The target is a dehydrogenase from Sulfolobaceae, possibly a single domain of it.

Target sequence: MAGQIDVVQIARLSERERESTMRSLFQQLLALNDDQKLSTLKGLVKEMGEKANDEEYINLCKTNMKLASTLSDDMLKVFLKIRLQASAELPKNIHDRDMNMINRALALVEPSIREKIQRNMPS

Starting nanobody, numbered sequentially along the chain: EVQLLESGGGLVQPGGSLRLSCAASGFTISTAFMSWVRQAPGKGPEWVSGISSRGGKTYYADSVQGRFTISRDNSKNTLYLQMNSLRAEDTAVYYCARAFFFPPGRPPPPSWADSRGQGTLVTVSS

This is the structural model for those sequences.
Amino acid sequence: MAGQIDVVQIARLSERERESTMRSLFQQLLALNDDQKLSTLKGLVKEMGEKANDEEYINLCKTNMKLASTLSDDMLKVFLKIRLQASAELPKNIHDRDMNMINRALALVEPSIREKIQRNMPS
Amino acid sequence: EVQLLESGGGLVQPGGSLRLSCAASGFTISTAFMSWVRQAPGKGPEWVSGISSRGGKTYYADSVQGRFTISRDNSKNTLYLQMNSLRAEDTAVYYCARAFFFPPGRPPPPSWADSRGQGTLVTVSS
Repeated sequence: MAGQIDVVQIARLSERERESTMRSLFQQLLALNDDQKLSTLKGLVKEMGEKANDEEYINLCKTNMKLASTLSDDMLKVFLKIRLQASAELPKNIHDRDMNMINRALALVEPSIREKIQRNMPS
Repeated sequence: EVQLLESGGGLVQPGGSLRLSCAASGFTISTAFMSWVRQAPGKGPEWVSGISSRGGKTYYADSVQGRFTISRDNSKNTLYLQMNSLRAEDTAVYYCARAFFFPPGRPPPPSWADSRGQGTLVTVSS
């Protein structure tokens, strides 16, 4: 799955096309077990950290936050734990950039999406 | 437009006190993690203190624990830093920073913030 995806090219699509493409891929990701989710997310975050500019990165984060916000609170808590673990396992410069991109995207998404993400972040 | 405006800096003798303010506009301060960050001349930024959204849990760097107190006044949309027992090594430009995510129990590096103010200079002269 992750080896078939060029996430930087997806980030460059129009918002509508990016959302449509990511909806299908997000459902495929959710079907993986937690270890597979972690491995896949690490690869994707690493590729974005190495190859994407800030606008591309933020746009993909915003799309993914919109999609993730459609999950139940319980599923979102589990997903966010794995997503943040994937970031934390990467080299410091990539992790720090990823956290900045997440915060910049959170500042731009609709307040309801931001609030749902915030209340489900690991404590 | 998001703006963070720091004030209250100045020249103070060792052992003295100052209160810094950070007036926020363009967002509601209680919806974000707010931090104070300082940058001494020729040094990189150093996280000083933070306060979580809504619940208001406070966090401090070891270097300021017991001397500095972070607080906020939601009715004024303003963040504060009370600095007591100031030392020469506290000399720096102090700025406030916003992040919508800051996990408890970990001081965030300043690079995680999505926005910051221009800062206010604190000089502690021995």

All structures and binding outcomes here are computed predictions, not measurements.

Problem: What does Pro109→Ser, in the binder's CDR3 loop, do to predicted binding?

Solution: The modelled interaction gets stronger, and this variant becomes the incumbent, the best design so far, on which the next mutation is made. Proline and serine alike only graze target Asp96. Elsewhere, binder Pro103 settles against target Met99, while binder Trp112 loses its packing on target His95. Removing proline's ring may let the loop sit more comfortably.

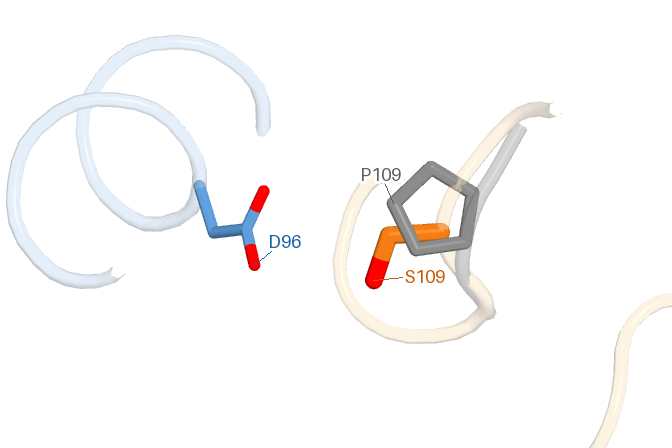
Pro109→Ser beside target Asp96, with the old side chain in gray, the new one in orange and target residues in blue. These views use one predicted model apiece and draw its polar contacts as dashes; the description keeps to bonds found in a majority of the models.

Problem: Phe101→Ile trades an aromatic ring in CDR3 for a branched aliphatic side chain. How does the design fare?

Solution: The mutation is predicted to be helpful and joins the incumbent. Isoleucine keeps the packing on target Met99 and Met121 and the backbone hydrogen bond to target Asn103. It gives up target Leu84 but reaches Ile102 and Leu106, and binder Trp112 regains target His95. The branched shape probably fits this hydrophobic patch better than a flat ring.

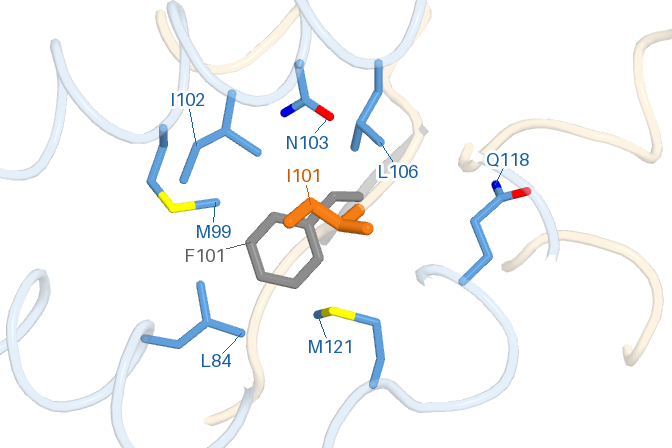
Phe101→Ile among target Leu84, Met99, Ile102, Leu106 and Met121.

Problem: What follows from Trp112→Phe, which puts a smaller aromatic in CDR3?

Solution: The modelled interaction gets weaker, so tryptophan stays. It lies against target His95, Asp96 and Met99 and forms a hydrogen bond with Asp96. Phenylalanine, lacking the ring NH, loses that bond and also the His95 contact. A new hydrogen bond from binder Arg106 to the backbone of target Ala88 apparently cannot compensate.

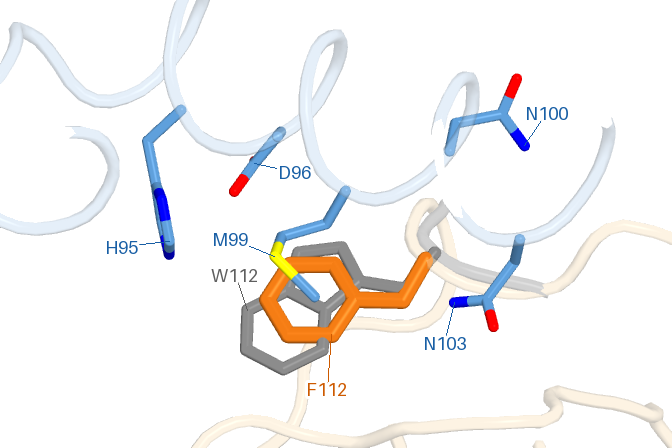
Trp112→Phe with target His95, Asp96, Met99 and Asn103.

Problem: Phe100→Tyr adds a hydroxyl to a CDR3 ring. What is the effect?

Solution: It is predicted to be harmless but no advance, and the incumbent stands. Tyrosine preserves the backbone hydrogen bonds to target Asn103 and Gln118 and still rests on Leu106, Ala107 and Arg114. Packing against target Gln118 goes, as does that between binder Pro104 and target Pro122. The shared ring seems to supply what matters.

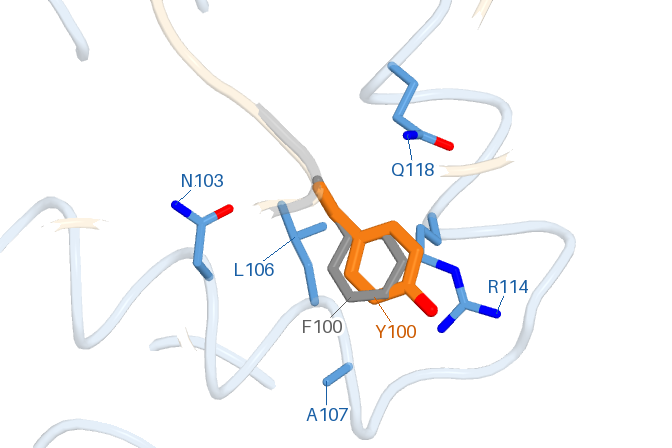
Phe100→Tyr with target Asn103, Leu106, Ala107, Arg114 and Gln118.

Problem: How does the complex respond when Ser53→Asp places a negative charge in CDR2?

Solution: The modelled interaction becomes much weaker, and serine is retained. Serine only brushes target Gln118, and aspartate makes similarly glancing contact with target Pro111 and Arg114. Such faint contacts do not explain so large a loss, though a charge near the interface may be costly to accommodate.

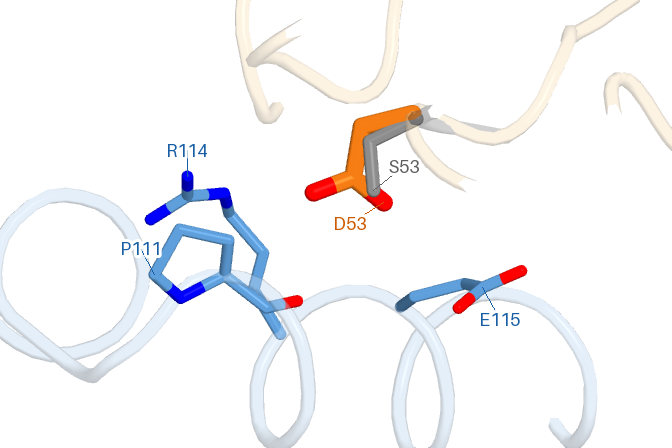
Ser53→Asp near target Pro111, Arg114 and Glu115, with the old binder laid onto the new pose.

Problem: Phe100→Gln puts a flexible amide in place of a CDR3 ring. What happens?

Solution: This is predicted to be very harmful and is set aside. Phenylalanine covers target Leu106, Ala107, Arg114 and Gln118. With glutamine, the binder cannot be placed reliably, so its new contacts are unknown. Losing a broad nonpolar surface is a plausible cause.

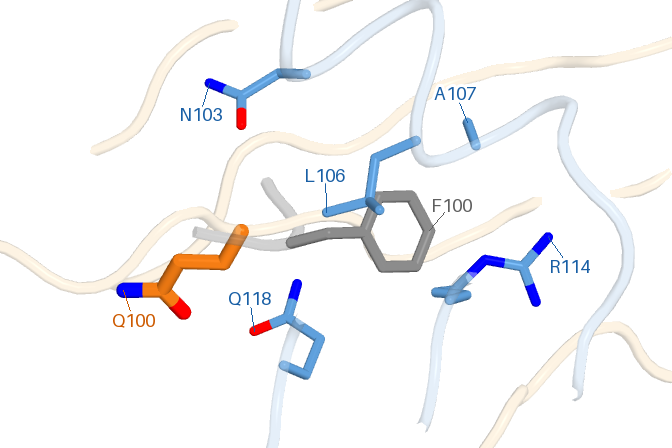
Phe100→Gln with target Leu106, Ala107, Arg114 and Gln118.

Problem: What comes of lengthening a CDR1 side chain with Ala32→Met?

Solution: A far weaker modelled interaction results, so alanine remains. Neither residue makes lasting contact with the target, which leaves the outcome unexplained by the interface. Perhaps methionine crowds the binder's own loops and disturbs their shape.

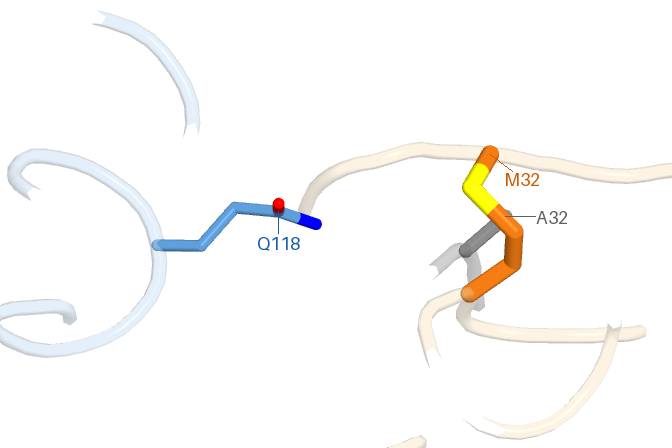
Ala32→Met shown with target Gln118.

Problem: Trp112→Asn brings a small polar side chain into CDR3. Where does this trial land?

Solution: The modelled interaction gets much weaker, and the incumbent is unchanged. Asparagine holds on to target Met99 and the backbone hydrogen bond to target Asn103, but loses the packing on His95 and Asp96 and the bond to Asp96. It is probably too short to span that stretch of helix. Binder Arg54 gains contact with target Arg119 without rescuing the design.

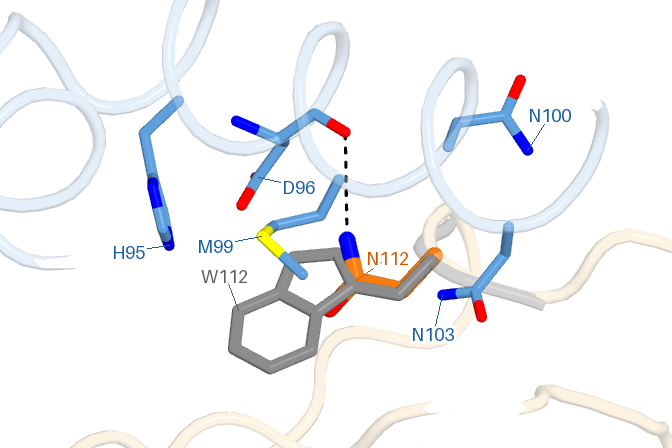
Trp112→Asn beside target His95, Asp96, Met99 and Asn103.

Problem: How does Pro103→Gln, which gives CDR3 a longer, polar side chain, compare with the incumbent?

Solution: Predicted binding is about the same, and proline is kept. Proline rests on target Met99, whereas glutamine also reaches target Leu84, Ala88 and His95 and hydrogen-bonds to the Leu84 backbone. Binder Arg106 bonds to the backbone of target Ala88, while binder Pro104 leaves target Ser123. The cost of ordering a flexible side chain may cancel the added contacts.

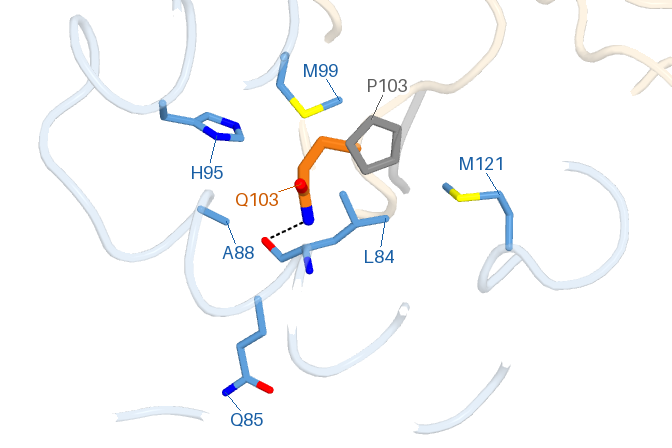
Pro103→Gln among target Leu84, Ala88, His95 and Met99.

Problem: What does a compact hydrophobic residue do in CDR3, as in Trp112→Val?

Solution: Valine is predicted to be harmful and is not adopted. Packing on target Met99 and the backbone bond to target Asn103 survive, but the contacts with His95 and Asp96 vanish. Binder Pro104 also comes away from target Pro122 and Ser123. Hydrophobic character alone seems insufficient here.

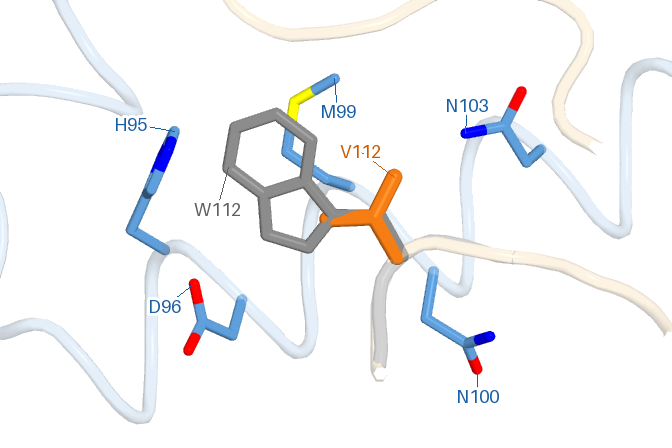
Trp112→Val with target His95, Asp96, Met99 and Asn103.

Problem: Trp112→Ser puts a small hydroxyl side chain at the same position. What is the result?

Solution: The modelled interaction weakens, and tryptophan stays. Serine likewise retains target Met99 and the backbone bond to Asn103 while losing His95 and Asp96, and binder Pro104 parts from target Ser123. Each replacement forfeits the His95 packing and the Asp96 hydrogen bond, which suggests that these underlie tryptophan's advantage. The contacts do not show why asparagine fares worst.

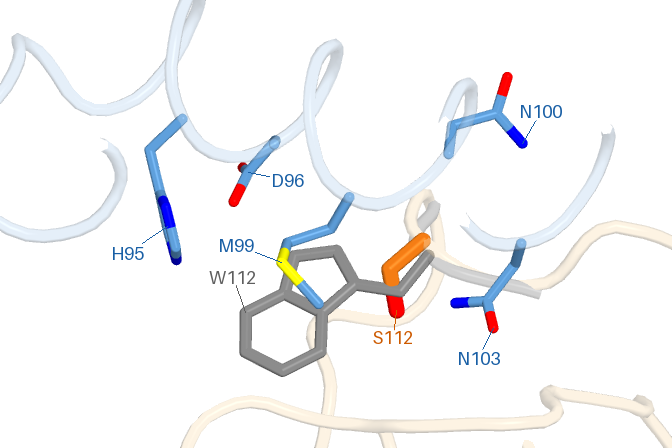
Trp112→Ser near target His95, Asp96, Met99 and Asn103.

Problem: Asp114→Tyr exchanges an acid for an aromatic ring late in CDR3. How does predicted binding change?

Solution: It gets much weaker in the model, so aspartate is retained. Aspartate sits against target Asn103 and Arg104, and tyrosine keeps only Arg104. Binder Ala99 picks up target Asn103, while binder Phe100 loses its packing on target Gln118. A small, negative side chain plausibly suits the positive arginine better than a bulky, neutral one.

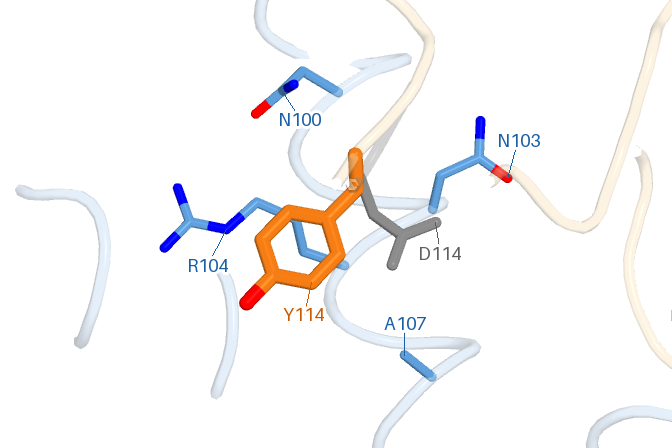
Asp114→Tyr with target Asn100, Asn103, Arg104 and Ala107.

Problem: What about an aliphatic side chain there, with Asp114→Leu?

Solution: The mutation is predicted to be harmful and is dropped. Leucine touches target Asn103 and Arg104, as aspartate does. Binder Pro103 gains target Met121, and binder Arg106 bonds to the backbones of target Ala88 and Leu90, while binder Phe100 stops packing against target Gln118. With the local contacts preserved, the missing charge is a reasonable suspect.

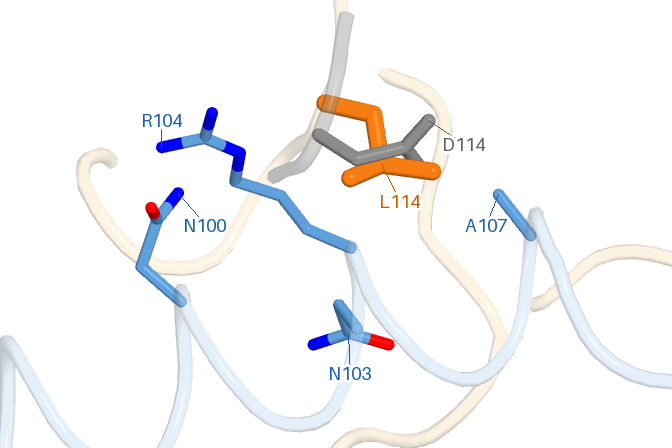
Asp114→Leu beside target Asn103 and Arg104.

Problem: Phe102→Val shrinks a hydrophobic side chain in CDR3. What does this trial show?

Solution: The modelled interaction gets stronger, and valine enters the incumbent. Both residues merely skim target Met121, and binder Phe100 loses its packing on target Gln118, so the contacts do not account for the gain. A smaller, branched residue may favor the loop shape that its neighbors need.

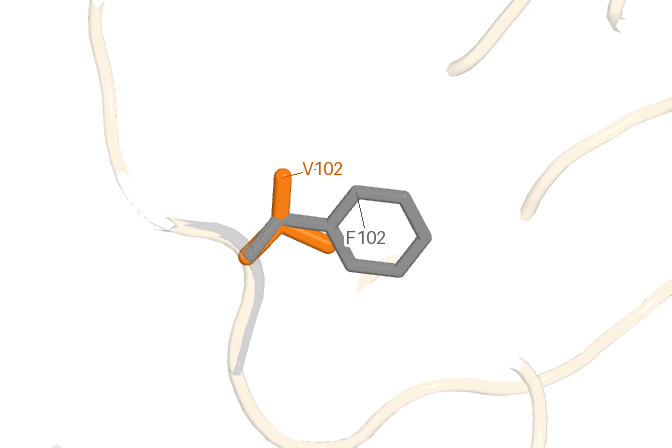
Phe102→Val, with no target residue close enough to be drawn.

Problem: What happens when Arg54→Lys swaps one positive residue for another in CDR2?

Solution: The swap is predicted to be roughly neutral, and arginine remains. Arginine lies against target Arg119 and hydrogen-bonds to its backbone, whereas lysine only grazes target Glu115. Those arginine contacts appear to contribute little overall.

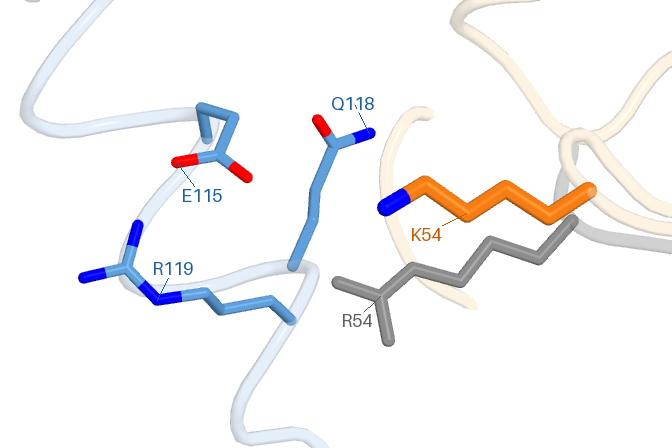
Arg54→Lys near target Glu115, Gln118 and Arg119.

Problem: Ser111→Ala removes a hydroxyl from CDR3. How does the design respond?

Solution: The modelled interaction holds about steady, and the incumbent keeps serine. The hydrogen bond to target Asn100 comes from the binder's backbone, so alanine preserves it, while adding contact with target Asp96. The main chain seems to matter more here than the hydroxyl.

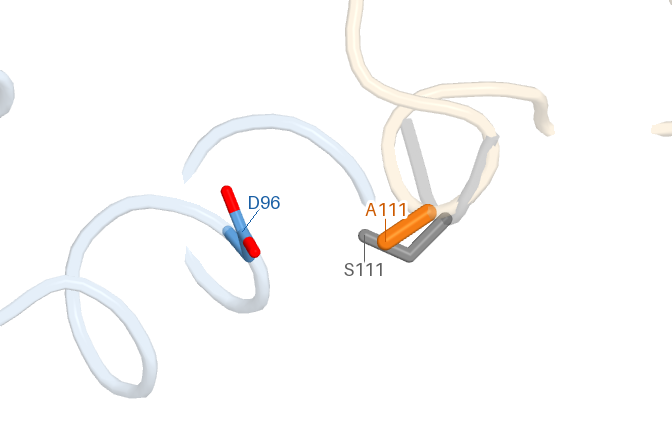
Ser111→Ala beside target Asp96.

Problem: What is the effect of Phe100→Asn, which sets a short amide in CDR3?

Solution: The modelled interaction is far weaker, so phenylalanine stays. The binder shifts on the target. The new asparagine keeps the backbone bond to target Asn103 and the contact with Leu106, and bonds to target Gln118 through its side chain instead of its backbone, but loses Ala107 and Arg114. Taken with the tyrosine and glutamine trials, this points to a need for an aromatic ring.

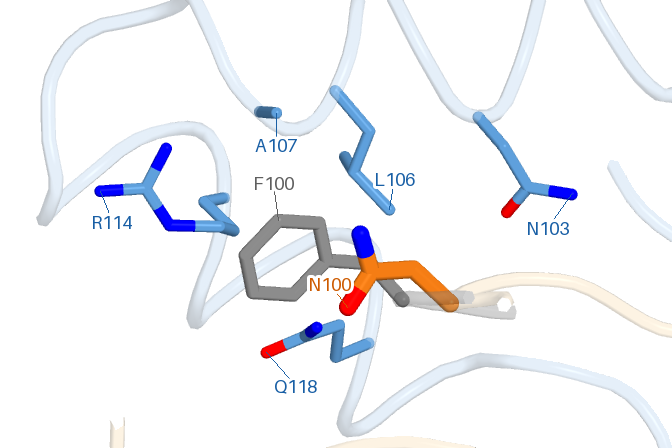
Phe100→Asn with target Asn103, Leu106, Ala107, Arg114 and Gln118.

Problem: Asp114→Phe places a nonpolar ring in CDR3. How does it compare?

Solution: It is predicted to be very harmful and is not carried forward. Phenylalanine keeps target Asn103 and Arg104 and even adds Ala107. All the replacements tried here remove the charge, and both aromatics do worse than leucine, suggesting that bulk compounds the loss.

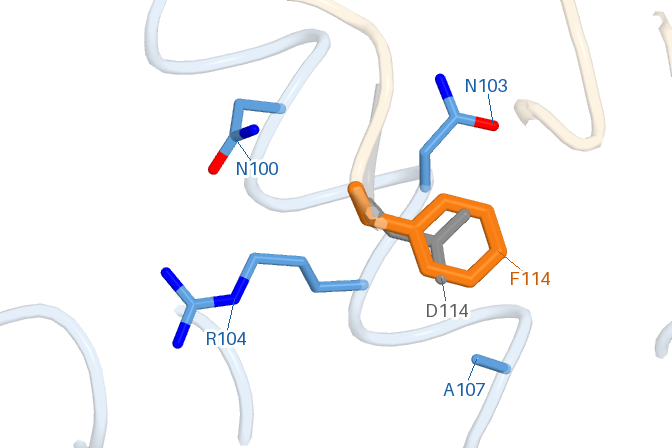
Asp114→Phe with target Asn103, Arg104 and Ala107.

The best design overall carries Pro109→Ser, Phe101→Ile and Phe102→Val. Its modelled interaction is much stronger than that of the start, and its interface is predicted with confidence.

Final sequence: EVQLLESGGGLVQPGGSLRLSCAASGFTISTAFMSWVRQAPGKGPEWVSGISSRGGKTYYADSVQGRFTISRDNSKNTLYLQMNSLRAEDTAVYYCARAFIVPPGRPPSPSWADSRGQGTLVTVSS

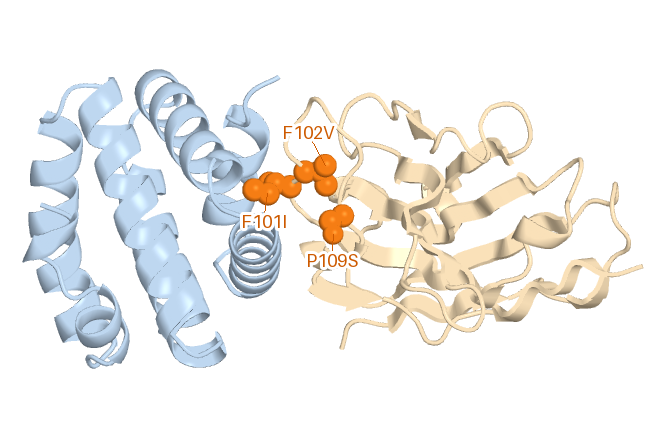
The final complex, with the target in pale blue, the binder in pale orange and the side chains that differ from the start as orange spheres.

The predictions favor a binder whose CDR3 carries the interface. They call for an aromatic ring at binder position 100, against target Leu106, Ala107 and Arg114, and for isoleucine at 101, among target Met99, Ile102, Leu106 and Met121. Tryptophan is preferred at 112, where it spans target His95, Asp96 and Met99 and bonds to Asp96, and aspartate at 114, beside target Arg104. Backbone hydrogen bonds from binder positions 31, 100, 101 and 111 to 113 tie the loops to target Asn100, Asn103 and Gln118.

Binder Val102 and Ser109 are favored despite scarcely meeting the target, while positions 54, 103 and 111 tolerate the alternatives tried. The predictions argue against amides at binder position 100, smaller residues at 112, bulky neutral ones at 114, aspartate at 53 and methionine at 32.